Tuning a nanobody against a death-on-curing toxin

The target, a bacterial type II toxin-antitoxin toxin of the death-on-curing family: MKEPRWVPDQAVIAIHDELIAEHEGDSGLRDPGLLAASLARPKNVFTYTDNATLCDLAAAYAFGLAKNHAFVDGNKRIALAVIDVFLPSTARRLTPNSWNRC

The starting binder, a nanobody: EVQLVESGGGLVQPGGSLRLSCAASGYTVSDLYNGWYRQAPGKGREFVAAIDTGGNTYYADSVKGRFTISRDNSKNTVYLQMNSLRAEDTAVYYCAAYDLVRLSGEYWGQGTQVTVSS

Predicted structure:
Amino acid sequence: MKEPRWVPDQAVIAIHDELIAEHEGDSGLRDPGLLAASLARPKNVFTYTDNATLCDLAAAYAFGLAKNHAFVDGNKRIALAVIDVFLPSTARRLTPNSWNRC
Amino acid sequence: EVQLVESGGGLVQPGGSLRLSCAASGYTVSDLYNGWYRQAPGKGREFVAAIDTGGNTYYADSVKGRFTISRDNSKNTVYLQMNSLRAEDTAVYYCAAYDLVRLSGEYWGQGTQVTVSS
Repeated sequence: MKEPRWVPDQAVIAIHDELIAEHEGDSGLRDPGLLAASLARPKNVFTYTDNATLCDLAAAYAFGLAKNHAFVDGNKRIALAVIDVFLPSTARRLTPNSWNRC
Repeated sequence: EVQLVESGGGLVQPGGSLRLSCAASGYTVSDLYNGWYRQAPGKGREFVAAIDTGGNTYYADSVKGRFTISRDNSKNTVYLQMNSLRAEDTAVYYCAAYDLVRLSGEYWGQGTQVTVSS
């Protein structure tokens, strides 16, 4: 597949800050290396997995962000928000129905 | 079973150096994400340094240029070389390991005390 548009690291942090502001909790980044690893996971799947789909890449985002706990709070929320941003962003470069149900 | 044992802590003067070791068993250190964290009295646990499976390193801003994380696969050990130590580096230092492939299991050592005092 063509390389998708990845969600920038700073966008992930900004979205997380917004989510914490809406839901109360600590906005701190617990471990920057775990965040980097979480955001690298879909890029590694794209590079090293034959026939990776957009759903596989979105799942990689969600699993890394939800499970690695790079943030103090809101790890599951940021995981869902990032895949929502990733899929529509990538779909704007493909037509039609280019992003599938995951 | 995964076990992590820290050593190398102690009392040191400001400007001094220490090398912390994290001896791992039950896994190969190059297969997991390995990190160092610290907790000062009355504070929460904070990130210090980490090394991922690819060998990339990460540091907290407060320790950049002074601390170096490394690993020795032949000894199955992760190291934290701490130079130019300051009073604010006084804390219990913990090593941890994370399985980022299966996204399961985080493992912690017992901690080793580092005290920087004149």

The site comprises the target's helical residues Pro32, Gly33, Leu34, Ala36, Ala37, Arg41, Phe63, Lys67 and Asn68, and its loop residues Arg30, Asp31 and His69. Numbering runs sequentially along each chain, without an antibody scheme. All structures here are modeled, so every binding effect is a prediction, not a measurement.

Swaps are always in the binder. Each mutant is built on and compared with the reference, the best design so far. That is initially the starting nanobody, which has no reliable pose on the target.

Q: Is L32Y/Y98L/L100V/L103A harmful or helpful?

A: Harmful, the prediction suggests. This mutant enlarges a CDR1 side chain and shrinks three in CDR3. Neither design docks convincingly, so contacts cannot explain the decline.

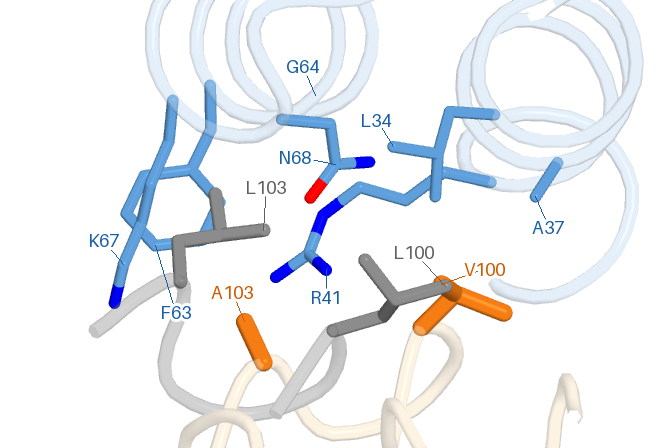
L100V and L103A with target Leu34, Arg41, Phe63 and Lys67; in close-ups, old side chains are gray, new ones orange and target residues blue. The close-ups each come from a single predicted structure, whose polar contacts are dashed; a bond that most other predictions lack is treated as absent in the text.

Q: How does Y33N/V101I compare with the reference in affinity?

A: It is predicted to fall short. CDR1 trades an aromatic ring for a small amide and CDR3 gains a little bulk, but the pose remains uncertain, and so does the cause.

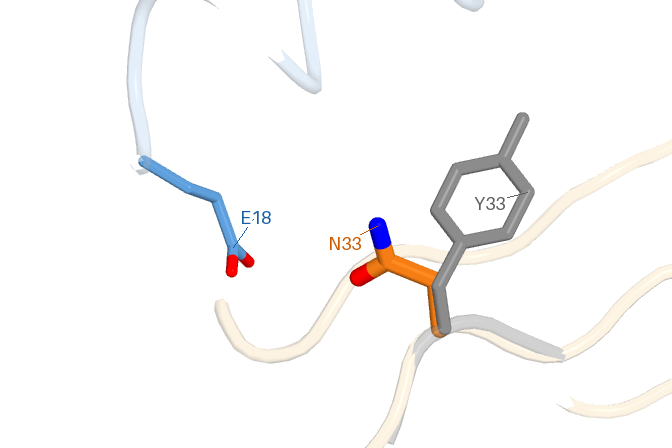
Y33N, with the designs superposed, near target Glu18.

Q: Would Y58G strengthen the binder's grip?

A: No, the modeled grip weakens. Glycine strips a side chain from CDR2 and frees the backbone, though there are no trustworthy contacts to compare.

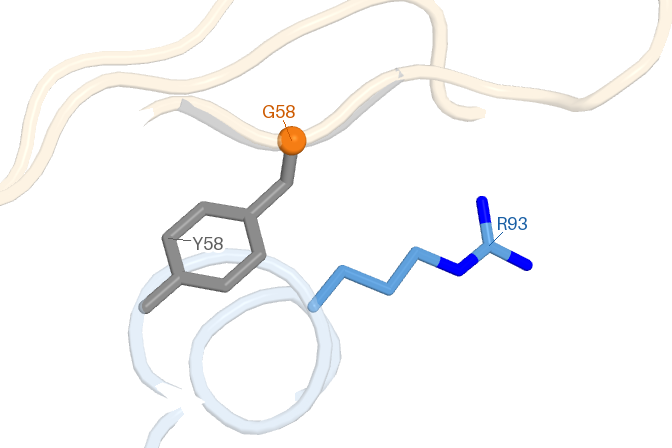
Y58G, with the designs superposed, near target Arg93.

Q: Briefly: Y98G and binding?

A: Predicted to impair it. Removing this CDR3 ring also leaves the binder without a settled pose, so the reason is unclear.

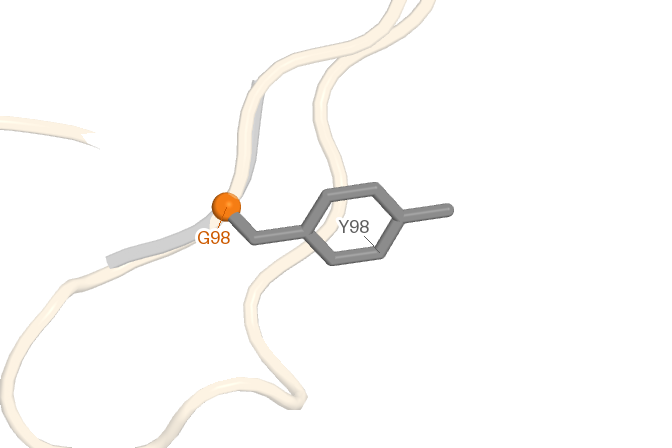
Y98G, with the designs superposed and no target residue near enough to draw.

Q: What is the expected outcome of V101Q/L103A?

A: Likely improved binding, and this mutant becomes the reference. A credible pose appears, with CDR3's Gln101 grazing target Arg41 and Ala103 lightly touching target Phe63 and Lys67. Such faint contacts hardly explain the gain, and neither swap can take the credit alone.

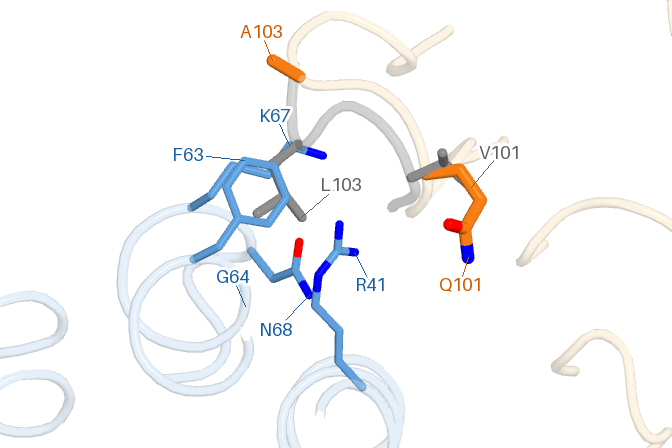
V101Q and L103A with target Arg41, Phe63, Lys67 and Asn68.

Q: Is G54D/A103L harmful or helpful?

A: Neither, as far as the prediction shows, so the reference stays. CDR2 position 54 has no lasting target contact as glycine or aspartate. Leu103 rests against target Phe63 and Lys67, which alanine only brushed, yet the added contact brings the pair no evident benefit.

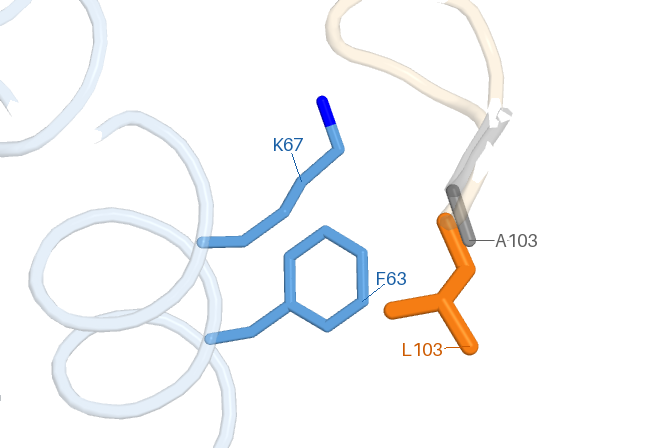
A103L with target Phe63 and Lys67.

Q: How does Y33R measure up to the reference?

A: Its predicted affinity falls far short. Binder Tyr33 hydrogen-bonds to target Asp31 and the backbone of target Gly33 and Leu34, while lying against all three. With arginine, the pose is no longer reliable. A positive charge might seem ideal beside Asp31, but a long, flexible chain probably cannot replace a ring against this helix.

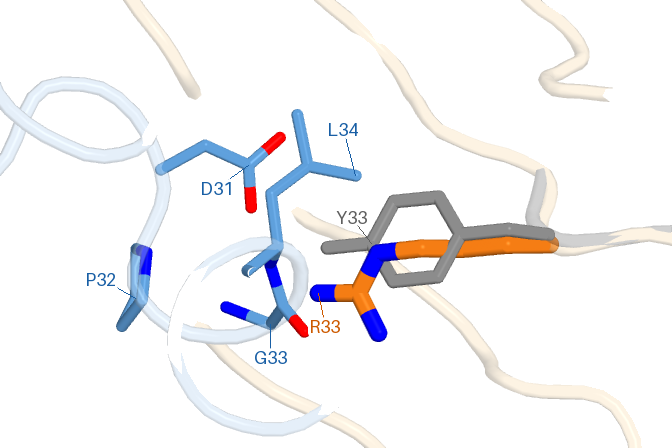
Y33R, with the designs superposed, beside target Asp31, Gly33 and Leu34.

Q: Would Y33H tighten the binder's hold?

A: Yes, computed binding strengthens, making this the reference. His33 keeps the hydrogen bond to target Asp31 and the packing on Gly33 and Leu34, but gives up tyrosine's bonds to their backbone. In CDR3, Leu100 now nestles against target Leu34 and Asn68, and Glu106 forms a salt bridge with target Arg30, while Arg102 loses a backbone hydrogen bond to target Lys67. The smaller ring may let CDR3 seat better.

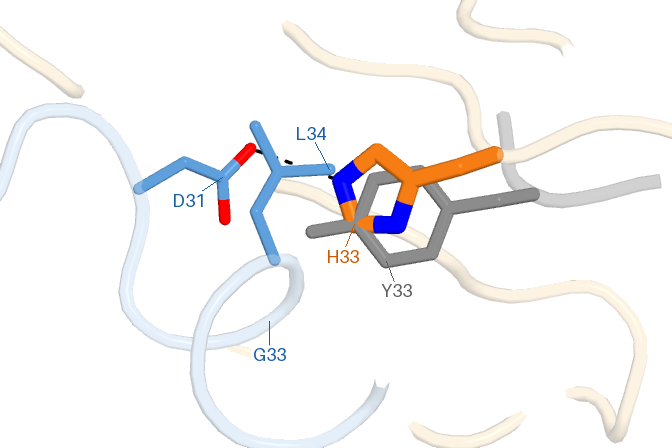
Y33H with target Asp31, Gly33 and Leu34.

Q: In short: H33Y/L100I and binding?

A: Predicted to impair it severely. The pose becomes uncertain, taking with it His33's contacts, Leu100's packing and Leu100's backbone hydrogen bond to target Arg41. Tyrosine allowed a pose earlier, which casts suspicion on isoleucine's branching next to the backbone, but that swap is not tested alone.

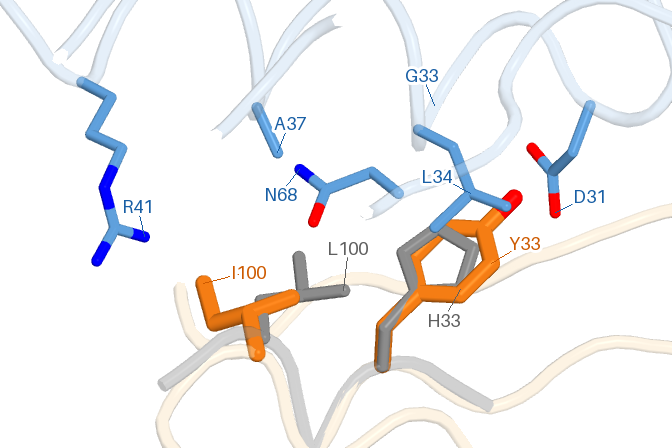
H33Y and L100I, with the designs superposed, beside target Asp31, Leu34, Arg41 and Asn68.

Q: What outcome is expected for Y58K?

A: Likely much weaker binding. Binder Tyr58 covers target Pro32, Gly33 and Ala36, whereas the lysine mutant finds no dependable pose. These small, nonpolar residues presumably suit a flat ring and offer nothing to a charged tip.

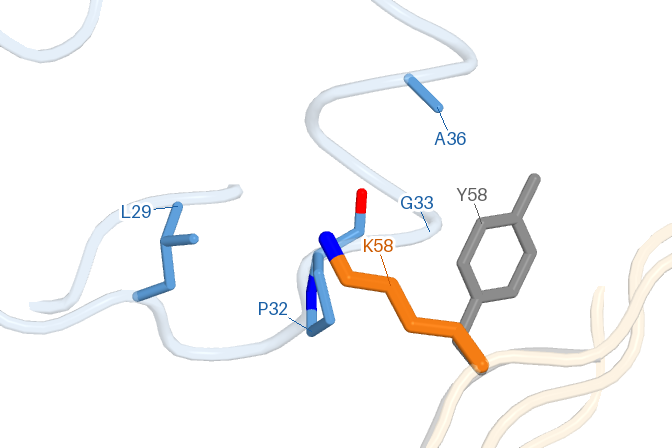
Y58K, with the designs superposed, beside target Pro32, Gly33 and Ala36.

Q: Is Y98F harmful or helpful?

A: Helpful, by prediction, and it joins the reference. Binder Phe98 stays against target Leu34 but lacks tyrosine's hydrogen bond to target Arg30. The ring appears to be the useful part. With binder Glu106 already pairing with Arg30, the hydroxyl may not repay the cost of shedding its water.

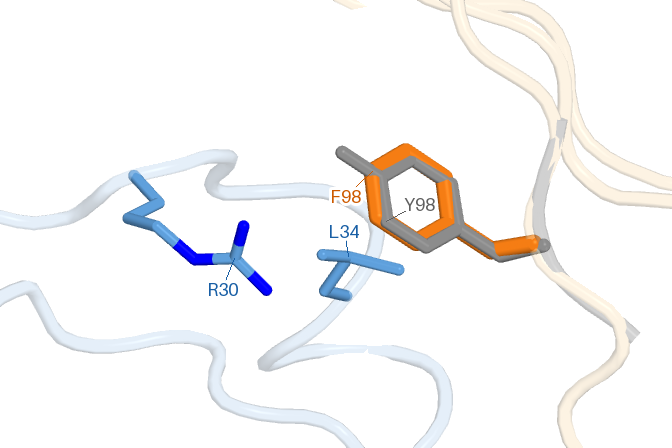
Y98F with target Arg30 and Leu34.

Q: How does E106D compare with the reference?

A: It falls short in predicted affinity. Binder Glu106 forms a salt bridge with target Arg30, but Asp106 makes only glancing contact. The charge is unchanged, so the shorter reach is the probable cause.

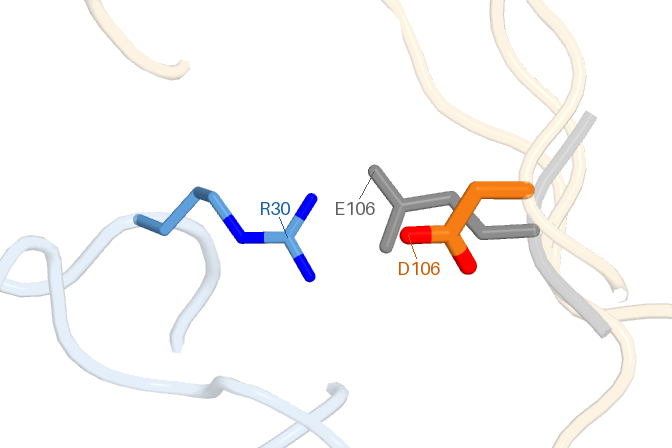
E106D with target Arg30.

Q: Would Y58I/A103W strengthen the grip?

A: No, the modeled grip weakens sharply. Binder Ile58 keeps contact with target Pro32 but leaves Gly33 and Ala36. Trp103 presses on target Phe63 and Lys67 where alanine scarcely reached, and binder Asp99 and Arg102 gain backbone hydrogen bonds to Lys67. These additions do not rescue the mutant. Losing the ring at 58 is a plausible cause, though tryptophan's bulk could contribute.

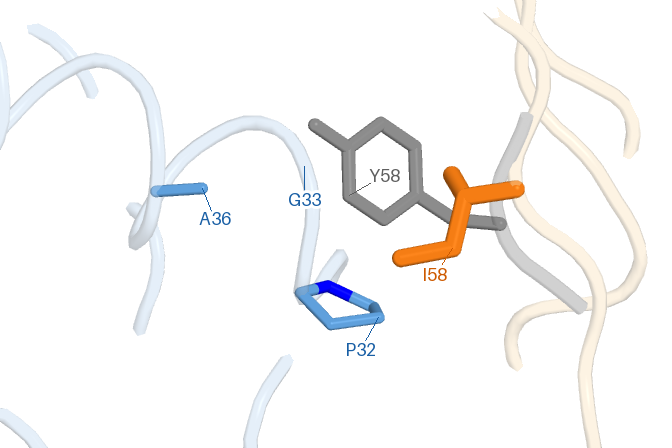
Y58I with target Pro32, Gly33 and Ala36.

Q: Briefly: G54S/F98Y/L100I/A103L and binding?

A: A large predicted loss. No convincing pose remains, so the grip of binder Phe98 and Leu100 on target Leu34 can no longer be traced. Position 54 had no stable contact to lose, and Ala103 very little. Isoleucine at 100 again accompanies a lost pose, but the swaps cannot be separated.

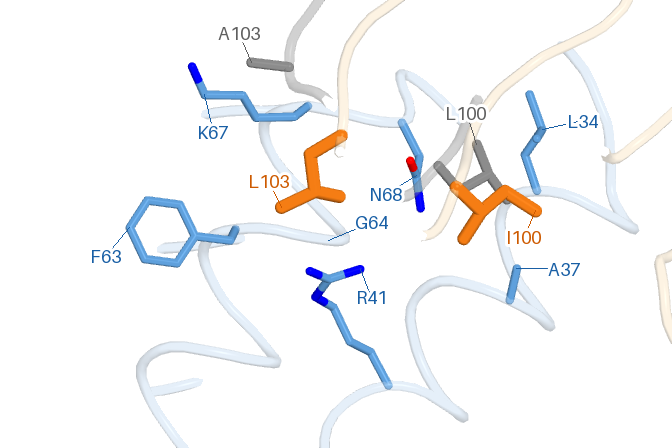
L100I and A103L with target Leu34, Arg41, Phe63, Lys67 and Asn68.

Q: What is the expected outcome of T53S/G54D/Q101V/R102L?

A: Likely improved binding, and all four swaps enter the reference. CDR2 positions 53 and 54 have no persistent target contact before or after, and Leu102 skims target Phe63 as arginine did. Where Gln101 grazed target Arg41, the restored Val101 makes a backbone hydrogen bond to it. That bond may help, as may removing a positive charge near target Arg41 and Lys67, but neither effect is isolated.

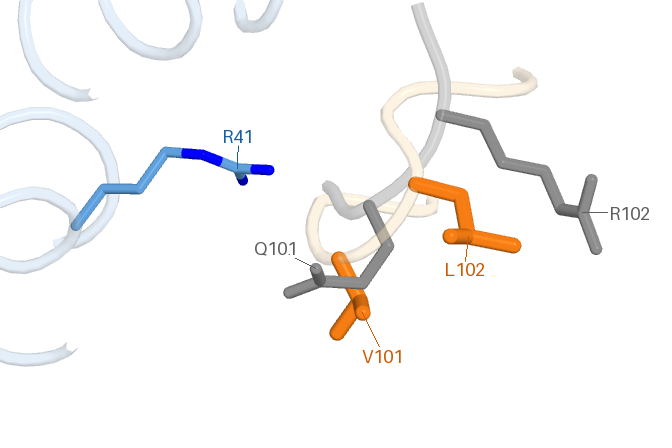
Q101V and R102L with target Arg41.

Q: Is H33Y/L100V/V101R/E106Y harmful or helpful?

A: Very harmful, the prediction indicates, and the pose becomes unreliable. The swaps disturb binder His33 at target Asp31, Leu100 at Leu34, Val101 at Arg41 and Glu106 at Arg30. Tyrosine cannot form the salt bridge, and the new arginine may repel Arg41, but blame cannot be apportioned.

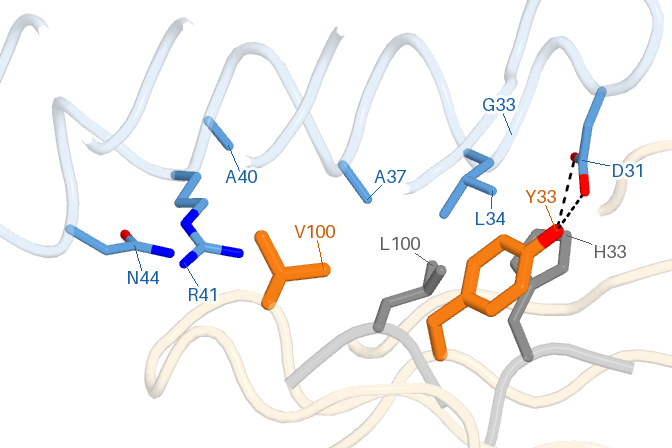
H33Y and L100V with target Asp31, Gly33, Leu34 and Arg41.

Q: How does F98L compare with the reference in affinity?

A: It is predicted to fall far short. Binder Leu98 still sits against target Leu34, but Val101 loses its backbone hydrogen bond to target Arg41. The aromatic ring may therefore support the shape of CDR3 in a way leucine cannot.

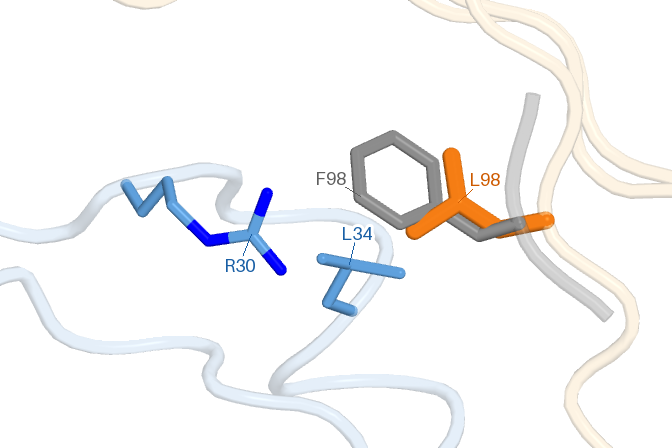
F98L with target Arg30 and Leu34.

The best design overall carries Y33H/T53S/G54D/Y98F/R102L/L103A relative to the start. It has a confidently modeled interface and far better predicted binding.

Its sequence: EVQLVESGGGLVQPGGSLRLSCAASGYTVSDLHNGWYRQAPGKGREFVAAIDSDGNTYYADSVKGRFTISRDNSKNTVYLQMNSLRAEDTAVYYCAAFDLVLASGEYWGQGTQVTVSS

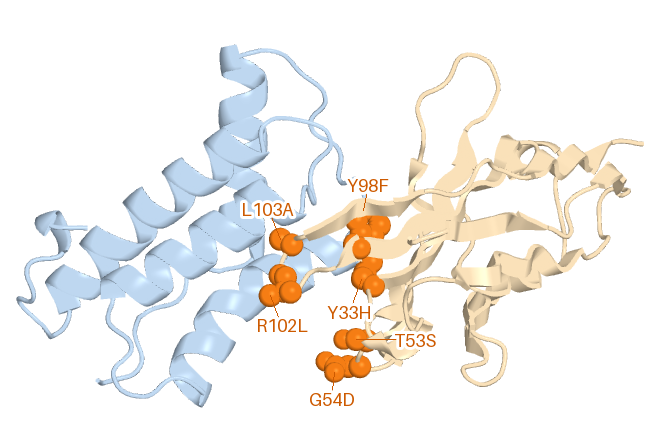
The final complex, with the target pale blue, the binder pale orange and side chains that differ from the start as orange spheres.

The predictions favor a binder that surrounds the target's stretch from Arg30 to Ala36. At binder position 33 they favor histidine, a compact ring that hydrogen-bonds to Asp31 and lies against Gly33 and Leu34. Tyr58 supplies a flat face for Gly33 and Ala36. Framework Tyr37 also bonds to Asp31, and framework Phe47 rests on Asp31 and Pro32, though neither is varied here.

In CDR3, the predictions favor phenylalanine at 98 and leucine at 100 against target Leu34, the backbones of Leu100 and Val101 bonded to target Arg41, and glutamate at 106, long enough to reach target Arg30. Alanine suffices at 103 beside target Phe63, where mutants with larger side chains add contact without a predicted gain.

They argue against long, positively charged side chains at 33 or 58, losing the ring at 58 or 98, and shortening the acid at 106. Isoleucine and valine at 100 also look risky, although they are only tried alongside other swaps.